Designing a nanobody against a Campylobacter SixA phosphatase family protein

The target is a SixA phosphatase family protein from Campylobacter: MKIVYFIRHAKAVHDGTPDFDRGLEQRGFNDARLMAEHLKEKNVKFDKIISSPSKRTMMTAQIFAQVLGHGKNIKEVKELYASSTGRIISVLNDVKDKHGCVAVVGHNEEITEVCELLSDETLGHIPTSGVCAIAFKVASWADVEIGSGKIIYFNSPKKVKNIKNTGNSRIP

The starting nanobody, numbered sequentially along its chain, is: EVQLQASGGGLVQAGGSLRLSCAASRSSGVINIMGWYRQAPGKQRELVASIDIVGKAKYPDSVKGRFAISRDNAENTVYLQMNSLKPEDTAVYYCNTRTIKRRDFWGQGTQVTVSS

Structure prediction before any mutation:
């Protein structure tokens, strides 16, 4: 079984900084931390974290890495910036098979579109810091293809906040 | 490539408080750890406080409970609140950043002097 966690980068500034270099705003940091803590509560561990090289995706990836105790370097993949569903699937197909669970941090609308294509489900929109996990009953990442996956997790900062507001919030 | 601008040092009476700040340039890469070190004349530089991108802080026993580090990730700025200052806290305080690519950058330092 192979599992990918698609993560849309957190909320970024709109302050005139060139697109590639735009960092996260404070809400973005808070939301990414919230989502990473939620995955930690579910004992999610990544064998590899793959990210678009932009500042906002790399910052988001580092927040998840830090919360989840991922000690390995984040792999920057240039093809994930200004990308397509085909490029994202190709990146997955090239993951080493020893890695059973990976994260891919990227951009909309490509992240939403690839999740819908791989699972053959309609999501509509993945918000910033949104996380969609897809499981594939395959022995190799090379066998990942359109329609071969099943969504096993789909959450957003808003959804996670609503869960915690039902009386069990202990977010630090 | 990471440029650090520190402020907030000075002269204060024992028992008093100071707040240091240090801003990293916006052109910096992704900064994982920000922190403060200090060096008194004739002594080695020592860690005072560090804080990571998710807000986890570390302190040596010599300042624990008296100093508090905080971080504004959106502004690339780290702060050190120093309370219950002692003459032994007199030193040049340096801010430091470590990027996710494990490169360290240092500020020029700011003098903190605690008088009896």
């Amino acid at each position: 079984m192979k599992i990918v966690y698609f993560i849309r980068h957190a909320k970024a500034v709109h302050d005139g900084t060139p697109d590639f270099d735009r960092g996260l705003e404070q809400r973005g940091f808070n939301d990414a931390r919230l989502m990473a803590e939620h995955l930690k509560e579910k004992n999610v561990k990544f064998d590899k974290i793959i990210s678009s090289p932009s500042k906002r995706t790399m910052m988001t990836a580092q927040i998840f890495a830090q919360v989840l105790g991922h000690g390995k370097n984040i792999k920057e993949v240039k093809e994930l910036y200004a990308s397509s569903t085909g490029r994202i699937i190709s990146v997955l197909n090239d993951v080493k098979d020893k890695h059973g669970c990976v994260a891919v941090v990227g951009h909309n609308e490509e992240i939403t579109e690839v999740c819908e294509l791989l699972s053959d489900e309609t999501l509509g929109h993945i918000p910033t810091s949104g996380v969609c996990a897809i499981a594939f009953k395959v022995a190799s990442w090379a066998d990942v293809e359109i329609g071969s996956g099943k969504i096993i997790y789909f959450n957003s900062p808003k959804k996670v906040k609503n869960i915690k507001n039902t009386g069990n919030s202990r977010i630090p | 490539e990471v440029q650090l601008q520190a402020s907030g040092g000075g002269l204060v009476q024992a028992g008093g408080s100071l707040r240091l700040s240090c801003a990293a340039s916006r052109s910096s890469g992704v900064i994982n750890i920000m922190g403060w070190y200090r060096q008194a004349p004739g002594k080695q530089r020592e860690l005072v406080a560090s804080i990571d991108i998710v807000g986890k802080a570390k302190y040596p026993d010599s300042v624990k409970g008296r100093f508090a580090i905080s971080r504004d990730n959106a502004e690339n700025t780290v702060y050190l609140q120093m309370n219950s200052l002692k003459p032994e806290d007199t030193a040049v305080y340096y801010c430091n950043t470590r990027t996710i690519k494990r490169r360290d950058f240092w500020g020029q330092g700011t003098q903190v002097t605690v008088s009896s």

All structures and binding outcomes here are computed, and none is measured.

Problem: What does the mutation V54A do in the binder's CDR2?

Solution: The mutant scores above the start and becomes the template for further mutations. V54 rests against target I63, Q66 and V67, whereas A54 makes a backbone hydrogen bond to target R33. Binder S28, V30 and N32 lose contacts, so the gain may reflect an easier fit for a small side chain.

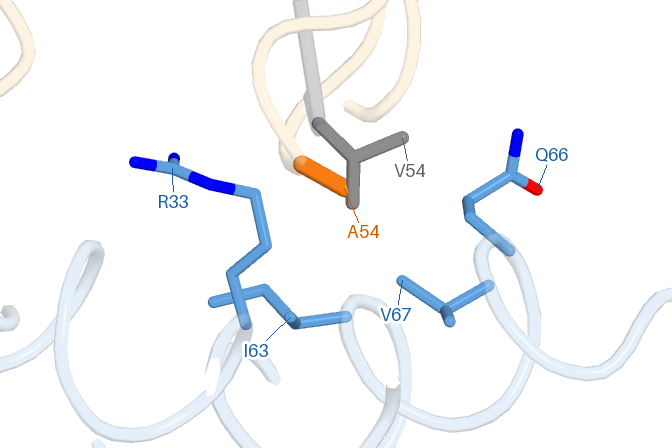
V54A, with the old side chain gray, the new one orange, and target R33, I63, Q66 and V67 blue. In every panel, a dashed line is a polar contact in that particular model; the text goes by what most predictions agree on, which may be fewer bonds.

Problem: How does K101Y in CDR3 fare?

Solution: It outperforms the template in silico and is carried forward. Lysine's salt bridge with target E76 gives way to a tyrosine that both hydrogen-bonds to E76 and lies against it, apparently a worthwhile trade, although binder R102 loses its hydrogen bond to target N73.

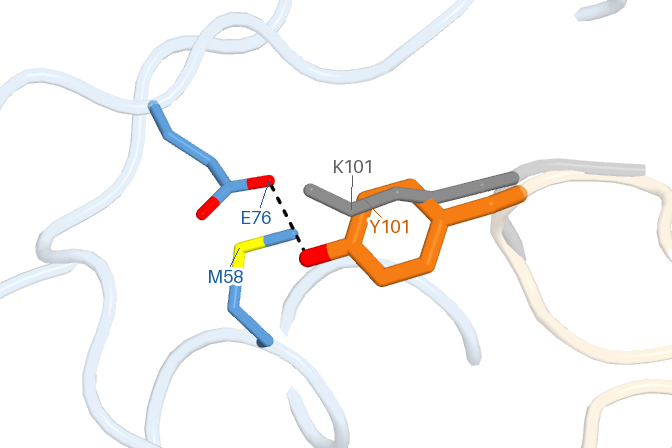
K101Y beside target M58 and E76.

Problem: What happens when CDR3 takes I100M and Y101W together?

Solution: The pair scores far below the template. M100 keeps isoleucine's packing on target M58 and Q62 and adds I74, but W101 only grazes the target and loses the E76 hydrogen bond. That loss is a plausible cause, though neither mutation is tested alone.

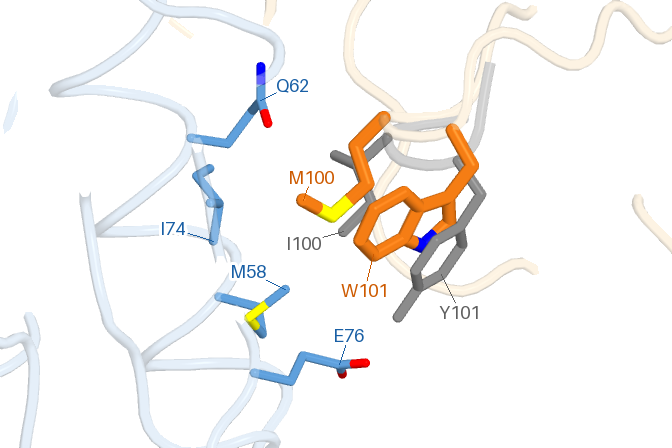
I100M and Y101W with target M58, Q62, I74 and E76.

Problem: What about I100Q alone?

Solution: It is predicted to destabilize the complex greatly. Isoleucine packs against target M58 and Q62, which the polar glutamine merely brushes. New hydrogen bonds appear elsewhere, but binder N32 loses its packing on target Q66, and binder D52 its hydrogen bond there. Position 100 seems to need nonpolar bulk.

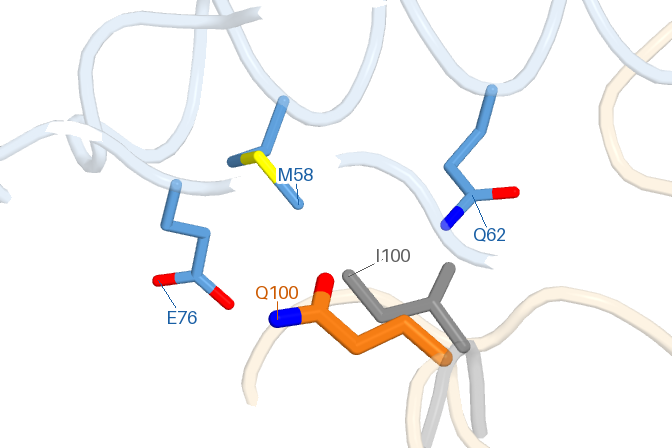
I100Q near target M58, Q62 and E76.

Problem: How does the same exchange play out in CDR2, as I53Q?

Solution: This mutant falls far below the template. I53 nestles among F29, M59, Q62 and I63 on the target's helices, and with glutamine the binder cannot be placed reliably. Burying an amide in this mostly hydrophobic patch is probably costly.

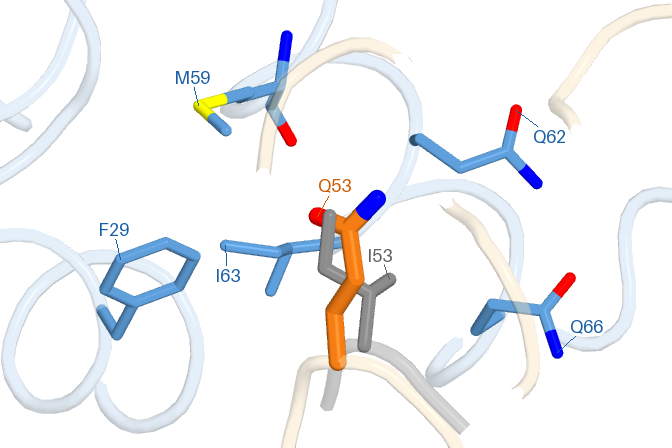
I53Q laid onto the earlier design's pose, with target F29, M59, Q62 and I63.

Problem: What follows from restoring valine with A54V?

Solution: The reversion underperforms in silico, so alanine stays. Valine regains its contacts with target I63, Q66 and V67, but binder N32 loses hold of target Q66, and binder I53 of target M59. The backbone bond to target R33 survives, which suggests that alanine's advantage lies in its size.

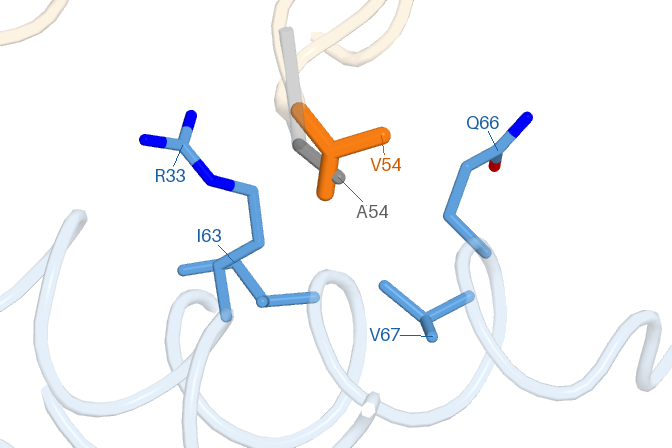
A54V with target R33, I63, Q66 and V67.

Problem: What is the effect of I100T?

Solution: The mutant scores far below the template. Isoleucine's packing on target M58 and Q62 gives way to an uncertain binding arrangement. Threonine is similarly branched but shorter and more polar, so branching alone appears insufficient.

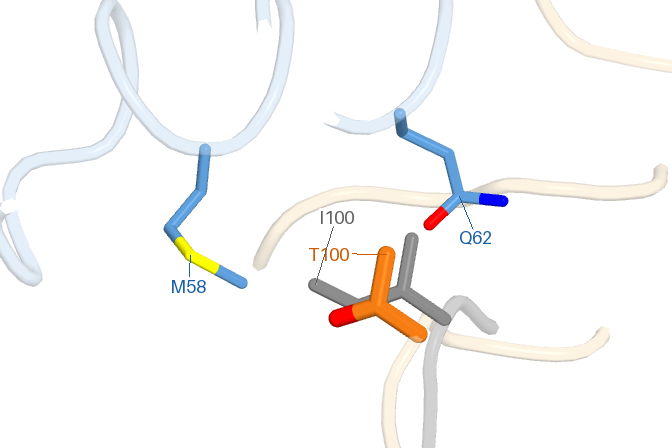
I100T beside target M58 and Q62.

Problem: How do G55L in CDR2 and T99D in CDR3 fare together?

Solution: They are predicted to stabilize the complex, and both join the template. Glycine has no lasting target contact, while L55 leans on target R33, whose long side chain offers nonpolar surface. Binder A74 gains packing on target Q26, and binder I53 loses it on target M59. Position 99 makes no steady contact before or after, so leucine is the more visible explanation, but the effects are not separated.

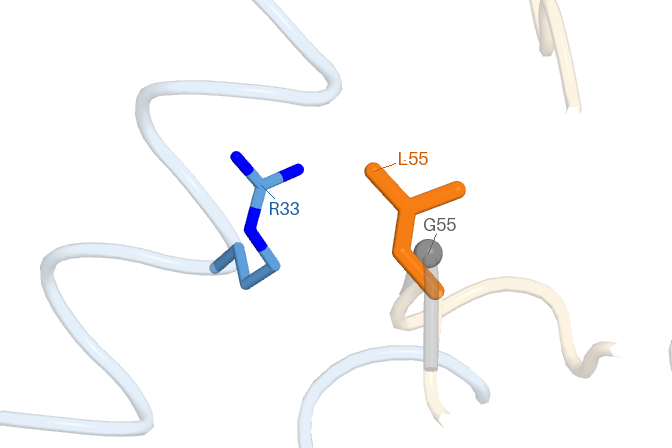
G55L beside target R33.

Problem: What does G29S do in CDR1?

Solution: It scores about level with the template and is not kept. Serine, like glycine, only skims target K55. Binder S27 gains a backbone hydrogen bond to that lysine and binder V30 reaches target M58, without evident benefit.

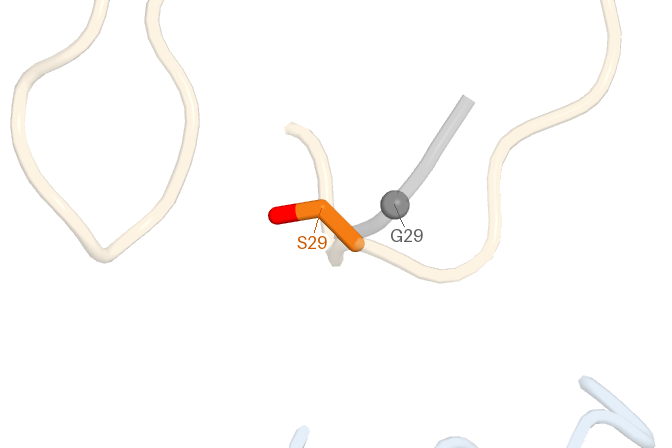
G29S, with no target residue close enough to draw.

Problem: How does an aromatic ring fare in CDR2, with I53F?

Solution: The mutant underperforms severely in silico. Isoleucine fits against target F29, Q62 and I63, but phenylalanine yields no dependable pose. Both are hydrophobic, so size and shape probably matter too.

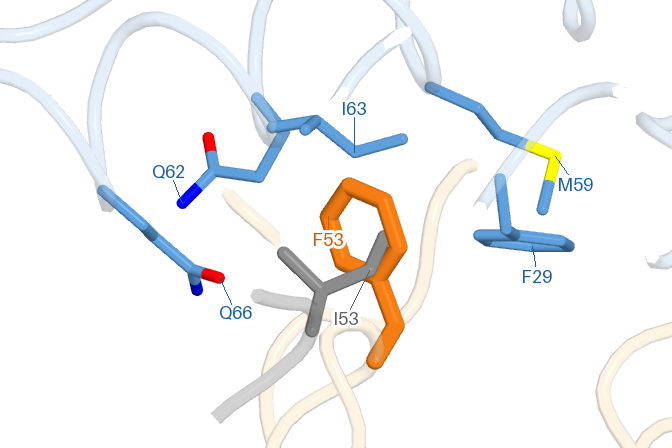
I53F among target F29, M59, Q62 and I63.

Problem: What if G29S is combined with R102Q in CDR3?

Solution: Predicted stability is essentially unchanged, and the template stands. S29 again skims target K55, while Q102 gives up arginine's faint contact with target G71 and N73. Since G29S alone is neutral, the arginine seems to contribute little.

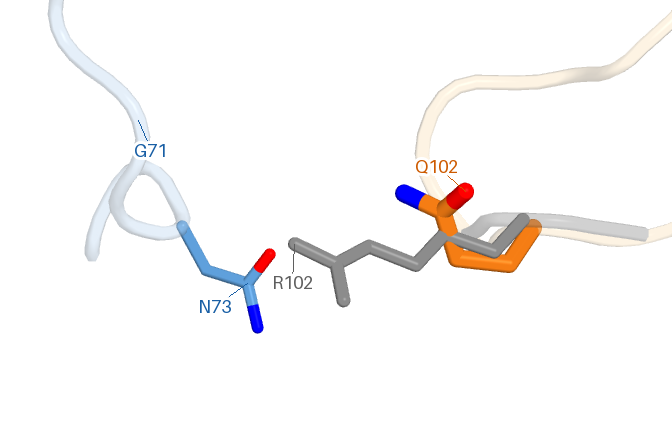
R102Q near target G71 and N73.

Problem: What comes of pairing I53L with A54V?

Solution: A large destabilization is predicted. L53 still meets target F29, Q62 and I63, and V54 packs where alanine hardly touches, but binder N32 and D52 lose their packing on the target helix bearing Q62 and Q66. A54V alone costs less in an earlier template, hinting that leucine adds to the harm.

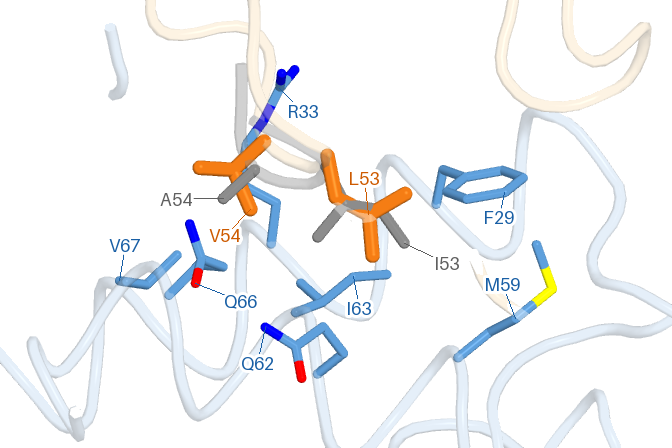
I53L and A54V with target F29, Q62, I63, Q66 and V67.

Problem: How does the binder respond to L55Y with R102I?

Solution: It scores below the template. Y55 keeps the packing on target R33 and adds a hydrogen bond to target Q26, while I102 loses arginine's marginal contacts. These changes do not explain the decline or show which mutation causes it.

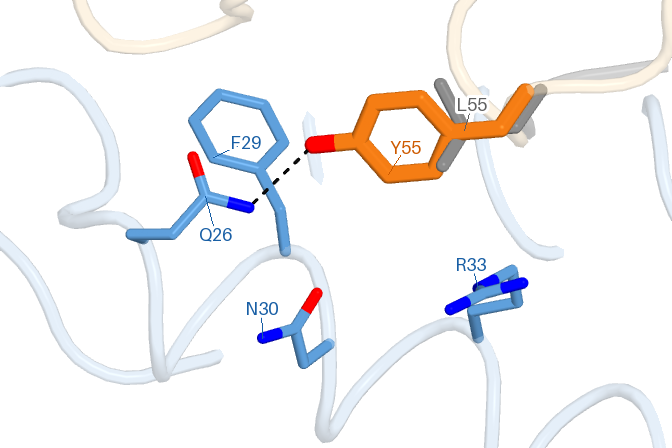
L55Y with target Q26, F29, N30 and R33.

Problem: What about V30L in CDR1 together with I53L?

Solution: This mutant lands far below the template. Binder V30 normally contacts target M59, and binder I53 the adjoining F29, Q62 and I63. With both leucines, no trustworthy pose emerges. The patch may prefer the original shapes, though either mutation could be responsible.

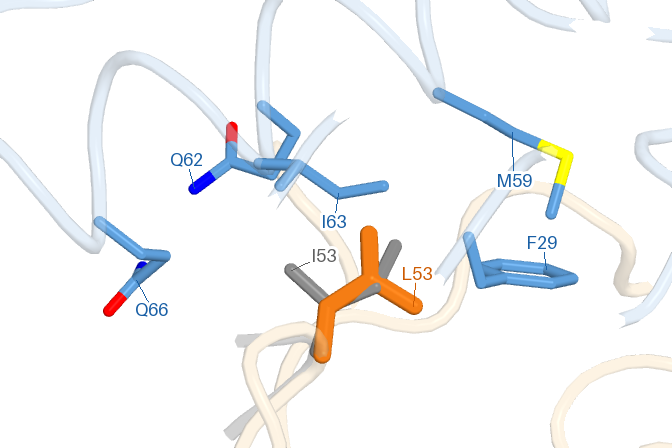
I53L among target F29, M59, Q62 and I63.

Problem: What does Y101E do in CDR3?

Solution: It is predicted to destabilize the complex. Tyrosine's hydrogen bond and packing with target E76 are replaced by a negative charge close to that acidic residue, and the two likely repel.

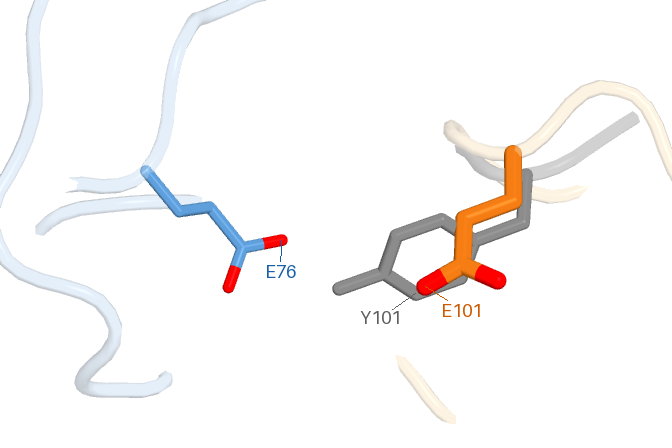
Y101E beside target E76.

Problem: How does S28L in CDR1 compare?

Solution: It roughly matches the template in silico and is not adopted. Serine's backbone hydrogen bond to target K55 disappears and leucine finds no steady partner, so that bond appears dispensable.

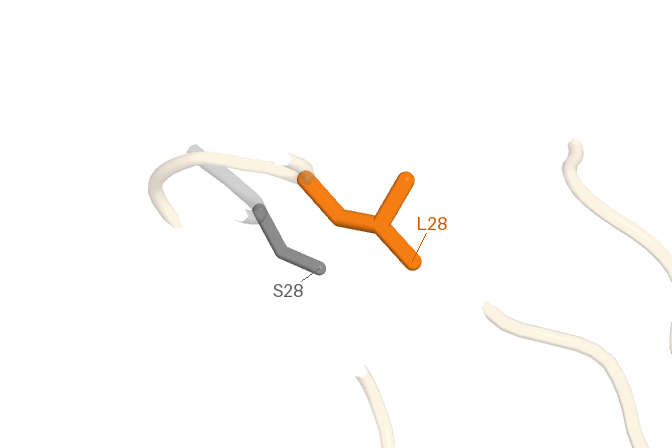
S28L, with no target residue near enough to show.

Problem: What happens with D52S and I53R in CDR2?

Solution: Together they score far below the template. D52 hydrogen-bonds to and rests on target Q66, and I53 sits against target F29, Q62 and I63, but the mutant has no reliable placement. A long, charged arginine in that patch is a likely cause, although losing aspartate may also matter.

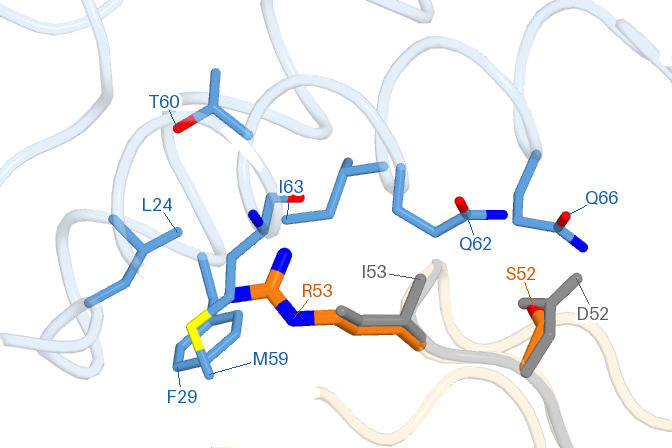
D52S and I53R laid onto the earlier design's pose, with target F29, M59, Q62, I63 and Q66.

The best design carries V54A, G55L, T99D and K101Y, and scores far above the start with a confidently predicted interface: EVQLQASGGGLVQAGGSLRLSCAASRSSGVINIMGWYRQAPGKQRELVASIDIALKAKYPDSVKGRFAISRDNAENTVYLQMNSLKPEDTAVYYCNTRDIYRRDFWGQGTQVTVSS

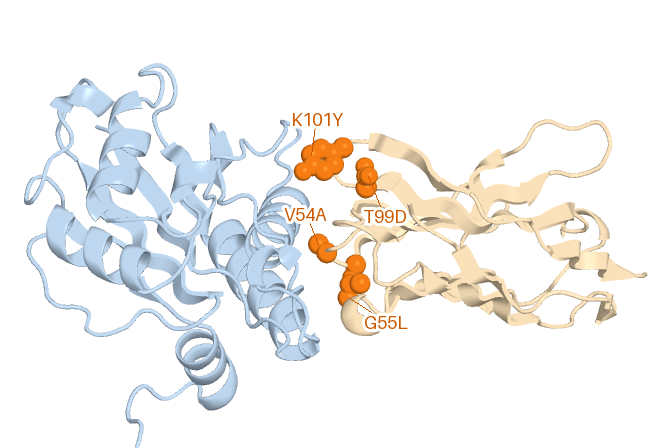
The final complex, with the target pale blue, the binder pale orange, and side chains that differ from the start as orange spheres.

Against this target, the predictions favor well-fitted aliphatic side chains on its helices: binder I53 against target F29, Q62 and I63, and binder I100 against target M58 and Q62. Every mutant that replaces either isoleucine fares far worse. They also favor a small alanine at binder position 54, a tyrosine at 101 to meet target E76, and leucine at 55 against target R33, a gain seen only alongside D99. Binder V30, N32 and D52 supply surrounding contacts with target M59, Q62 and Q66, while framework residues N73 and A74 touch target F29 and Q26.

The predictions argue against polar or aromatic residues at binder position 53, polar residues at 100, valine at 54 and a negative charge at 101. Binder positions 28 and 29 tolerate the mutations tried, as 102 tolerates glutamine, but none of these brings a predicted gain.